The starting design was a 117-residue nanobody directed against a winged helix-turn-helix transcriptional regulator. All structures and binding effects described here were computed, and none was measured.

Target sequence: MDTMQKLSQERVEFAANMFKLLGHPLRLRIVELLDLQGEMTVTEIQTAVEEPQSTVSIYLNRMKTVGLLTSRREGNQSFYTLAEPKLRTLLDCLRGCPLDE

Starting nanobody: QVQLVESGGGLVQAGGSLRLSCAASGIDLSGYVTAWYRQDPGKQRALVARIILGGRLIYDDSVKGRFTISRDNAKNTVHLQMNSLKPEDTAVYYCNAISLDTLDDYWGQGTQVTVSS

This is the structural model for those sequences.
Amino acid sequence: MDTMQKLSQERVEFAANMFKLLGHPLRLRIVELLDLQGEMTVTEIQTAVEEPQSTVSIYLNRMKTVGLLTSRREGNQSFYTLAEPKLRTLLDCLRGCPLDE
Amino acid sequence: QVQLVESGGGLVQAGGSLRLSCAASGIDLSGYVTAWYRQDPGKQRALVARIILGGRLIYDDSVKGRFTISRDNAKNTVHLQMNSLKPEDTAVYYCNAISLDTLDDYWGQGTQVTVSS
């Protein structure tokens, strides 16, 4: 499929969908935590965002289902990490942007 | 009103093929994660295949190499090409879509696939 010279249709669709997904405060906070900490349990995430564990667990599972997060199970605990490598690049860019100028 | 409508199920001999289709209305599937699930009697729905964020494809191990999920954004449909069918593939198959905006999900009514030996 031929698209615009700067961005392919696939890249535009991916970016639009990523912005929809990140346009929610709790989701963005969770993504930021995982980017900074790497891997976290549900309990660690719950404590950091100050939300009930049941709410956080449902949210994390949905974020995993859509491909934003991945998880591994070790014993009774689930450990979550970011699944989308392009997201880390975006977050690095935002951190490097001088906002106080 | 959001609707997902499956079609293409039916009776087929082992070794045969079917192509399931899911037509969406009321939503634009390009903003959704789409999937096919199956349900055996008395069991919960189980993932068969999913197209996730970034276009990556997820398959249950039992169907890898035999089934192919695809989405046609122009027709607003998602498909499951089912090849080399086995009696174990007999189930009701459901189309599923999850909004990338709200994370709400939607389900079709299901279509029966029956594979005779």

Residues are numbered sequentially along each chain, without an antibody numbering scheme. The nanobody sat across a helical face of the target bearing Phe14, Asn17, Met18, Leu21, Thr65 and Val66. In CDR1, the Ser30 backbone hydrogen-bonded to target Asn17, and Val33 touched Val66. In CDR2, Arg50 lay against Thr65, Ile52 against Val66 and Gly67, and Leu53 against Phe14, Met18 and Leu21, with a backbone hydrogen bond to Val66. CDR3 contributed Ile98, Leu100, Asp101 and Leu103, reaching as far as target Arg27 and Arg62. Binder Arg56 and framework Arg71 formed salt bridges with target Glu84 and Glu13, respectively. This design was the initial reference, and any variant that improved on the reference replaced it.

With R50Y+I98R+L103Y, predicted binding suffered greatly. Binder Arg50 and Ile98 had both rested on target Thr65, with Ile98 also touching Val66, while Leu103 had lain against Arg27, Tyr59, Arg62 and Val66. The variant could not be placed reliably on the target. Crowding by the tyrosines or repulsion between the new arginine and target Arg62 was plausible, but no single cause could be identified.

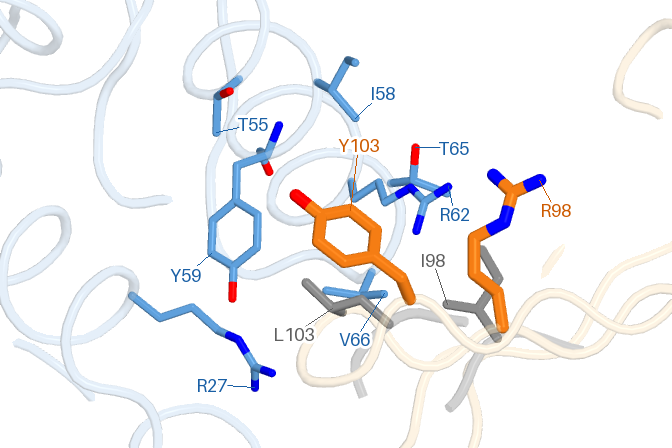
L103Y and I98R, laid onto the earlier pose near target Arg27, Tyr59, Arg62, Thr65 and Val66, with old side chains gray, new ones orange and target residues blue. The close-ups each come from a single predicted structure, whose polar contacts are dashed; only those that persist from model to model count as bonds in the text.

The I58V+L100Y variant was predicted to be a stronger binder than the reference. In CDR3, Tyr100 kept the leucine's contacts with target Asn17, Leu21 and Val66 and also reached Lys20. Binder Leu53 gained contacts with Asn17 and Gly67, although Ile98 loosened from Thr65 and Val66. Neither isoleucine nor valine at binder position 58 made steady contact with the target, so the broader aromatic surface at 100 was the likelier source of the gain. Both substitutions were carried forward.

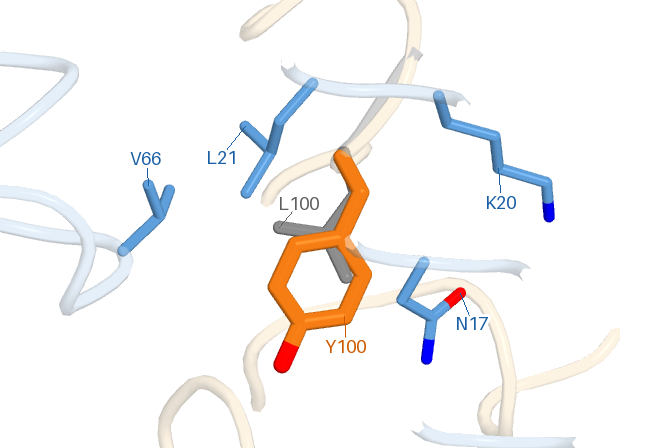
L100Y beside target Asn17, Lys20, Leu21 and Val66.

In the G31D+Y100P variant, modelled recognition of the target was far poorer than in the reference. Binder Gly31 had only grazed target Asn17 and Lys20, whereas Tyr100 had packed against both. No dependable binding pose emerged. Proline removes the aromatic ring and constrains the backbone, which may have distorted CDR3, though the aspartate could also have contributed.

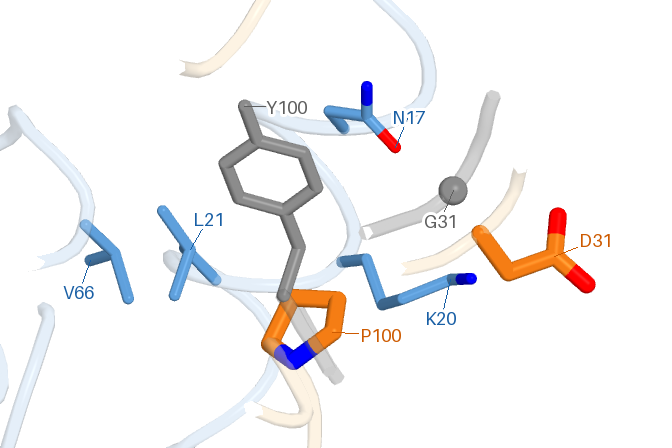
Y100P and G31D with target Asn17, Lys20, Leu21 and Val66.

The R50H+L103Q variant was expected to bind much less avidly than the reference. The shorter His50 scarcely reached target Thr65, and Gln103 exchanged the leucine's packing on Arg27, Arg62 and Val66 for a glancing contact with Arg62. New backbone hydrogen bonds from binder Ser99 and Thr102 to Arg62 apparently did not compensate. Leucine probably suited this site because arginine side chains have nonpolar stems as well as charged tips.

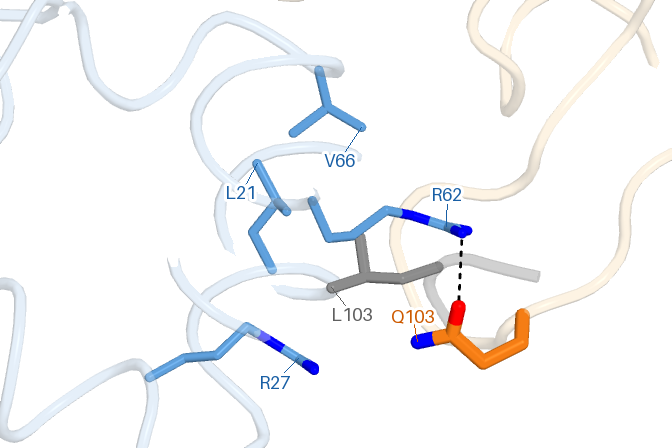
L103Q among target Leu21, Arg27, Arg62 and Val66.

With G31L+I52L, predicted binding fell sharply. Binder Leu31 made little more contact than glycine had. Leu52 still touched target Val66 but lost Gly67, and neighboring binder Leu53 lost its contacts with Leu21 and Gly67 and its backbone hydrogen bond to Val66. Moving the side-chain branch outward at 52 may have unseated CDR2, a reminder that isomers need not be interchangeable.

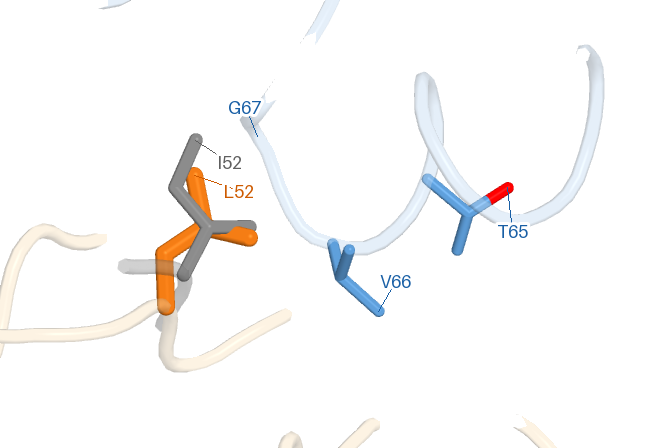
I52L next to target Thr65, Val66 and Gly67.

The G31H+R50H variant was computed to be a far weaker binder than the reference. Binder His31 merely brushed target Asn17 and Lys20, and His50 again largely gave up the packing on Thr65. Binder Leu53 also lost Gly67, and framework Asn73 lost a hydrogen bond to Glu13 that was present in the reference. The recurring loss at Thr65 suggested that arginine's long reach mattered.

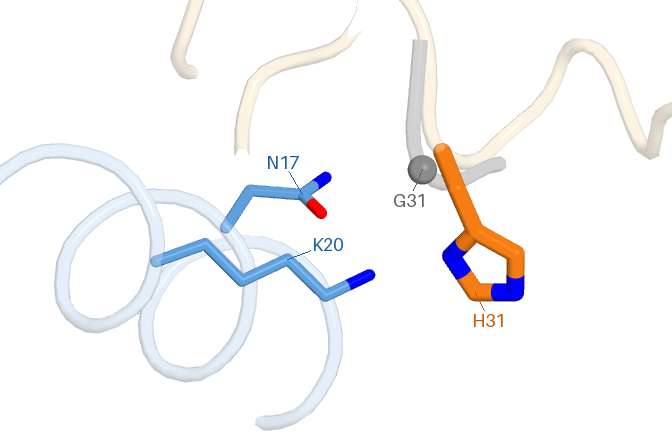
G31H near target Asn17 and Lys20.

In the Y100N+D101Q variant, predicted recognition was much poorer than in the reference. Binder Asn100 hydrogen-bonded to target Asn17 and, through its backbone, to Leu21 and Arg27, but no longer packed on Lys20 or Val66. Gln101 kept the aspartate's contacts with Lys20 and Arg27 while giving up a negative charge beside these basic residues. The added hydrogen bonds seemed a poor exchange for the lost ring and charge.

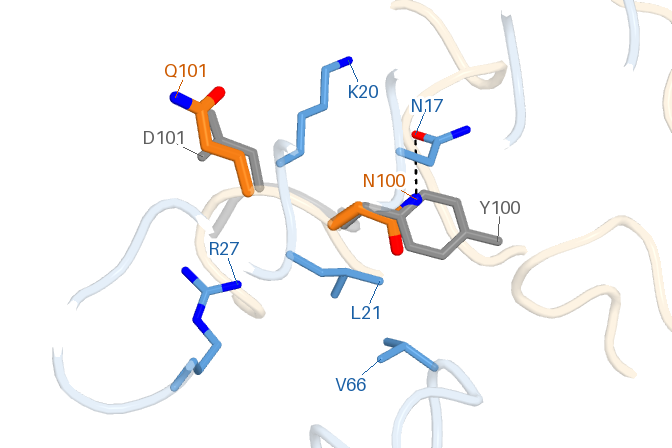
Y100N and D101Q with target Asn17, Lys20, Leu21, Arg27 and Val66.

The L53G+L103V variant was predicted to bind far less avidly than the reference. Binder Leu53 had covered target Phe14, Asn17, Leu21, Gly67 and Leu68, and Leu103 had spanned Arg27, Arg62 and Val66. With one side chain removed and the other shortened, the pose became uncertain. Loss of buried nonpolar surface in both CDR2 and CDR3 was a reasonable explanation.

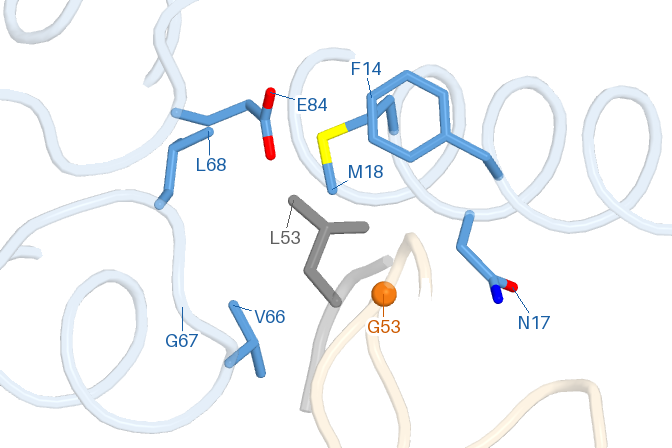
L53G facing target Phe14, Asn17, Met18, Val66, Gly67 and Leu68.

With G54H+Y100S, modelled binding again suffered badly. Binder Gly54 had been in slight contact with target Phe14, and Tyr100 had covered Asn17, Lys20, Leu21 and Val66. The variant had no well-defined position on the target. Serine was presumably too small to stand in for the ring, and histidine may have strained the CDR2 turn.

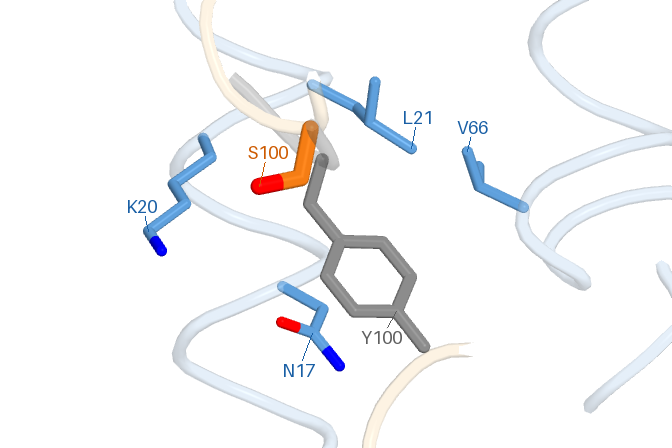
Y100S beside target Asn17, Lys20, Leu21 and Val66.

The L53I+Y100L+D105E variant was predicted to be a weaker binder than the reference. Binder Ile53 gained target Met18 but lost Leu21 and Leu68. Leu100 made backbone hydrogen bonds to Leu21 and Arg27, yet neither it nor Asp101 packed on Lys20. Glu105 formed a new salt bridge with Arg62. The decline agreed with a preference for tyrosine at 100, although it left the individual effects of the substitutions unresolved.

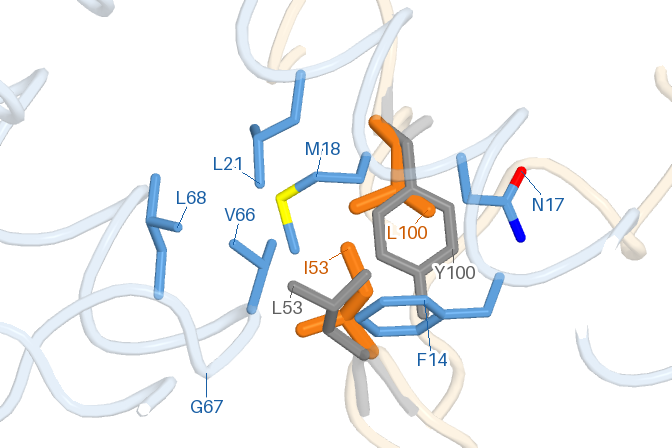
L53I and Y100L against target Phe14, Asn17, Met18, Leu21 and Val66.

In the S30T+R50Y variant, computed recognition was far poorer than in the reference. Binder Thr30 preserved the serine's packing on target Glu13 and its backbone hydrogen bond to Asn17. Tyr50, however, only skimmed Lys64 and Thr65. Binder Leu53 lost Gly67 and Asn73 lost Glu13, as in G31H+R50H, which pointed to the replacement of Arg50 as the more probable cause.

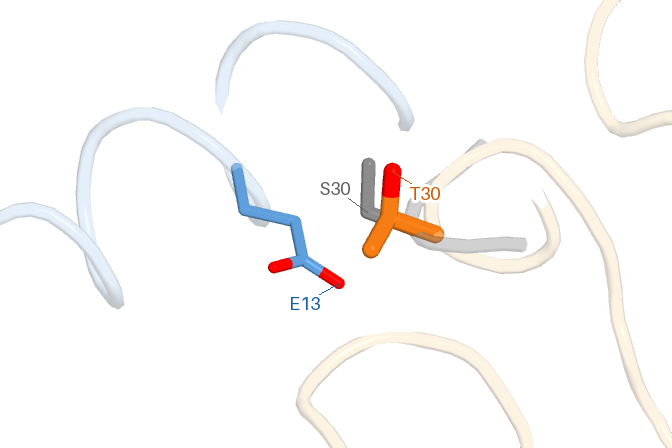
S30T next to target Glu13.

The I52V+L103Q variant was expected to bind less avidly than the reference. Binder Val52, branched at the same carbon as isoleucine, retained target Val66 and Gly67. Gln103 once more forfeited most of the leucine's packing, and binder Asp101 lost its backbone hydrogen bond to Arg27. Although binder Ile98 and Ser99 gained contacts with Arg62, the changes pointed mainly to a cost at position 103.

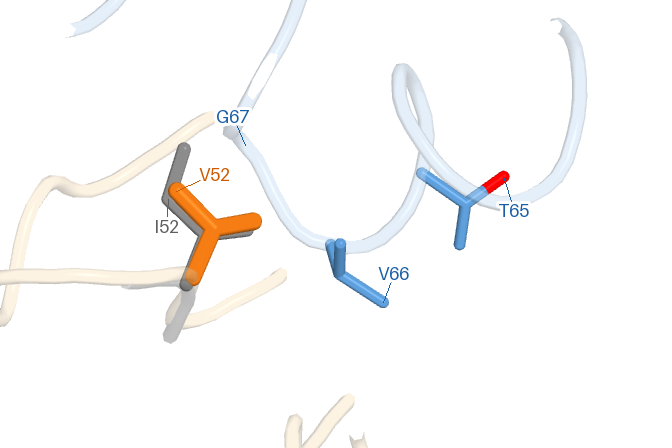
I52V next to target Thr65, Val66 and Gly67.

With D28P+G55N+D104N, predicted binding improved. None of these binder positions had been in steady contact with the target. Asn55 now hydrogen-bonded to target Glu13, Asn104 lightly touched Arg62, and Pro28 stayed clear. Arg62 also gained a salt bridge with binder Asp105 and a hydrogen bond with the Leu103 backbone, while Asp101 stopped packing on Lys20. The new polar contacts may have helped, as might a stiffer CDR1. All three substitutions entered the reference.

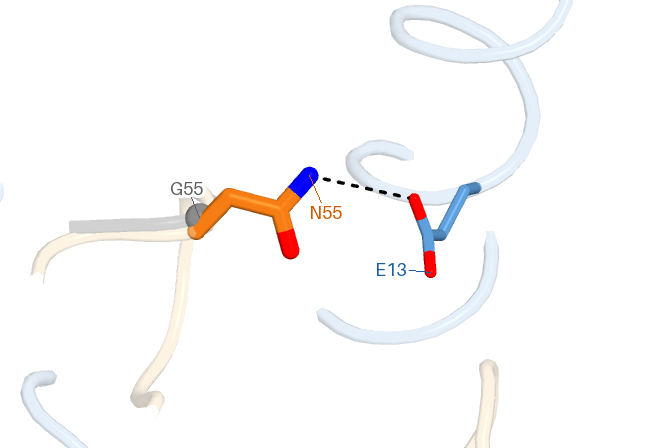
G55N beside target Glu13.

The I98Y+Y100N variant was modelled as a much weaker binder than this new reference. Binder Ile98 had been only loosely in touch with target Arg62, Thr65 and Val66, while Tyr100 had remained well packed. The variant yielded no reliable pose. A ring at 98 evidently could not replace the one removed from 100, and may itself have crowded the interface.

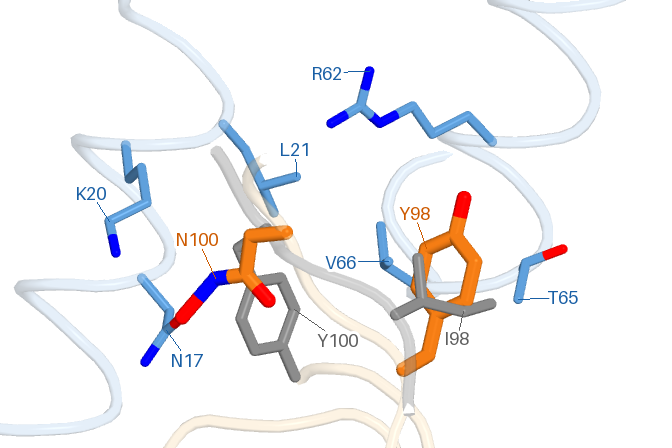
Y100N and I98Y with target Asn17, Lys20, Leu21, Arg62, Thr65 and Val66.

In the G31P+N55D variant, predicted recognition was poorer than in the reference. Binder Pro31, like glycine, hardly touched target Asn17 and Lys20. Asp55 lost the hydrogen bond to Glu13, as was reasonable when an amide that can donate hydrogen bonds became a carboxylate near another negative charge. A backbone cost from proline could not be excluded.

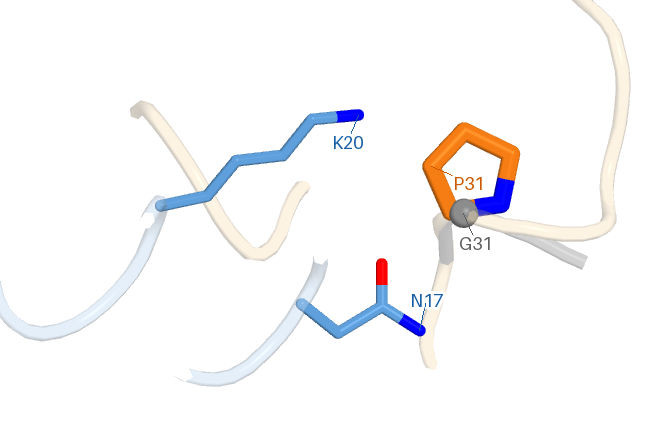
G31P near target Asn17 and Lys20.

The V33S+L53I variant was predicted to bind more avidly than the reference. Binder Ser33 still touched target Val66. Ile53 kept Phe14, Met18, Leu21, Gly67 and the backbone hydrogen bond to Val66, and exchanged Leu68 for Asn17. Binder Ile98 settled back onto Thr65 and Val66, and Tyr100 gained a backbone hydrogen bond to Leu21, while its Lys20 contact and the Asp105 salt bridge disappeared. L53I had earlier appeared in a less favorable variant, so its effect probably depended on the accompanying substitutions, or Ser33 supplied the gain. Both were kept.

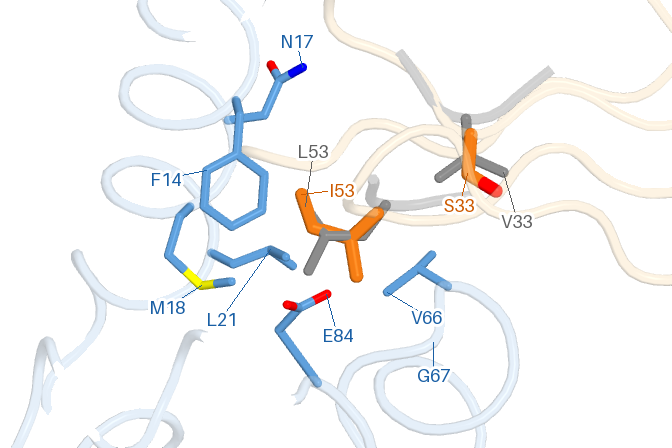
L53I and V33S with target Phe14, Asn17, Met18, Leu21, Val66 and Gly67.

This variant was the best overall, with a confidently modelled interface and predicted binding far better than at the start. It carried D28P+V33S+L53I+G55N+I58V+L100Y+D104N.

Final nanobody: QVQLVESGGGLVQAGGSLRLSCAASGIPLSGYSTAWYRQDPGKQRALVARIIIGNRLVYDDSVKGRFTISRDNAKNTVHLQMNSLKPEDTAVYYCNAISYDTLNDYWGQGTQVTVSS

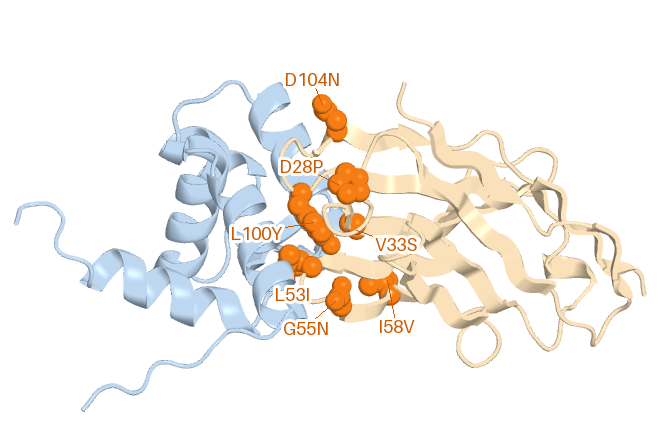
The final complex, with the target pale blue, the binder pale orange and side chains that differ from the start as orange spheres.

The predictions favored a binder that covered the target's nonpolar patch of Phe14, Met18, Leu21 and Val66. That meant isoleucine at binder position 52, isoleucine or leucine at 53 with its backbone bonded to Val66, tyrosine at 100, and leucine at 103 against Arg27 and Arg62. The long Arg50 and aliphatic Ile98 covered Thr65. Around this core, the favored design placed Arg56 by target Glu84, Arg71 and Asn73 by Glu13, and Asp101 by Lys20 and Arg27. Neutral asparagine appeared preferable to aspartate at 55, although its bond to Glu13 was not among the final model's steady contacts.

The predictions argued against histidine or tyrosine at 50, glycine at 53, small or polar residues or proline at 100, departures from leucine at 103, and replacing Gly31, where larger side chains showed no gain in contact. Because substitutions were always combined, these preferences were inferences. Across the series, extra hydrogen bonds and salt bridges did not rescue predicted binding when the central side chains lost their packing.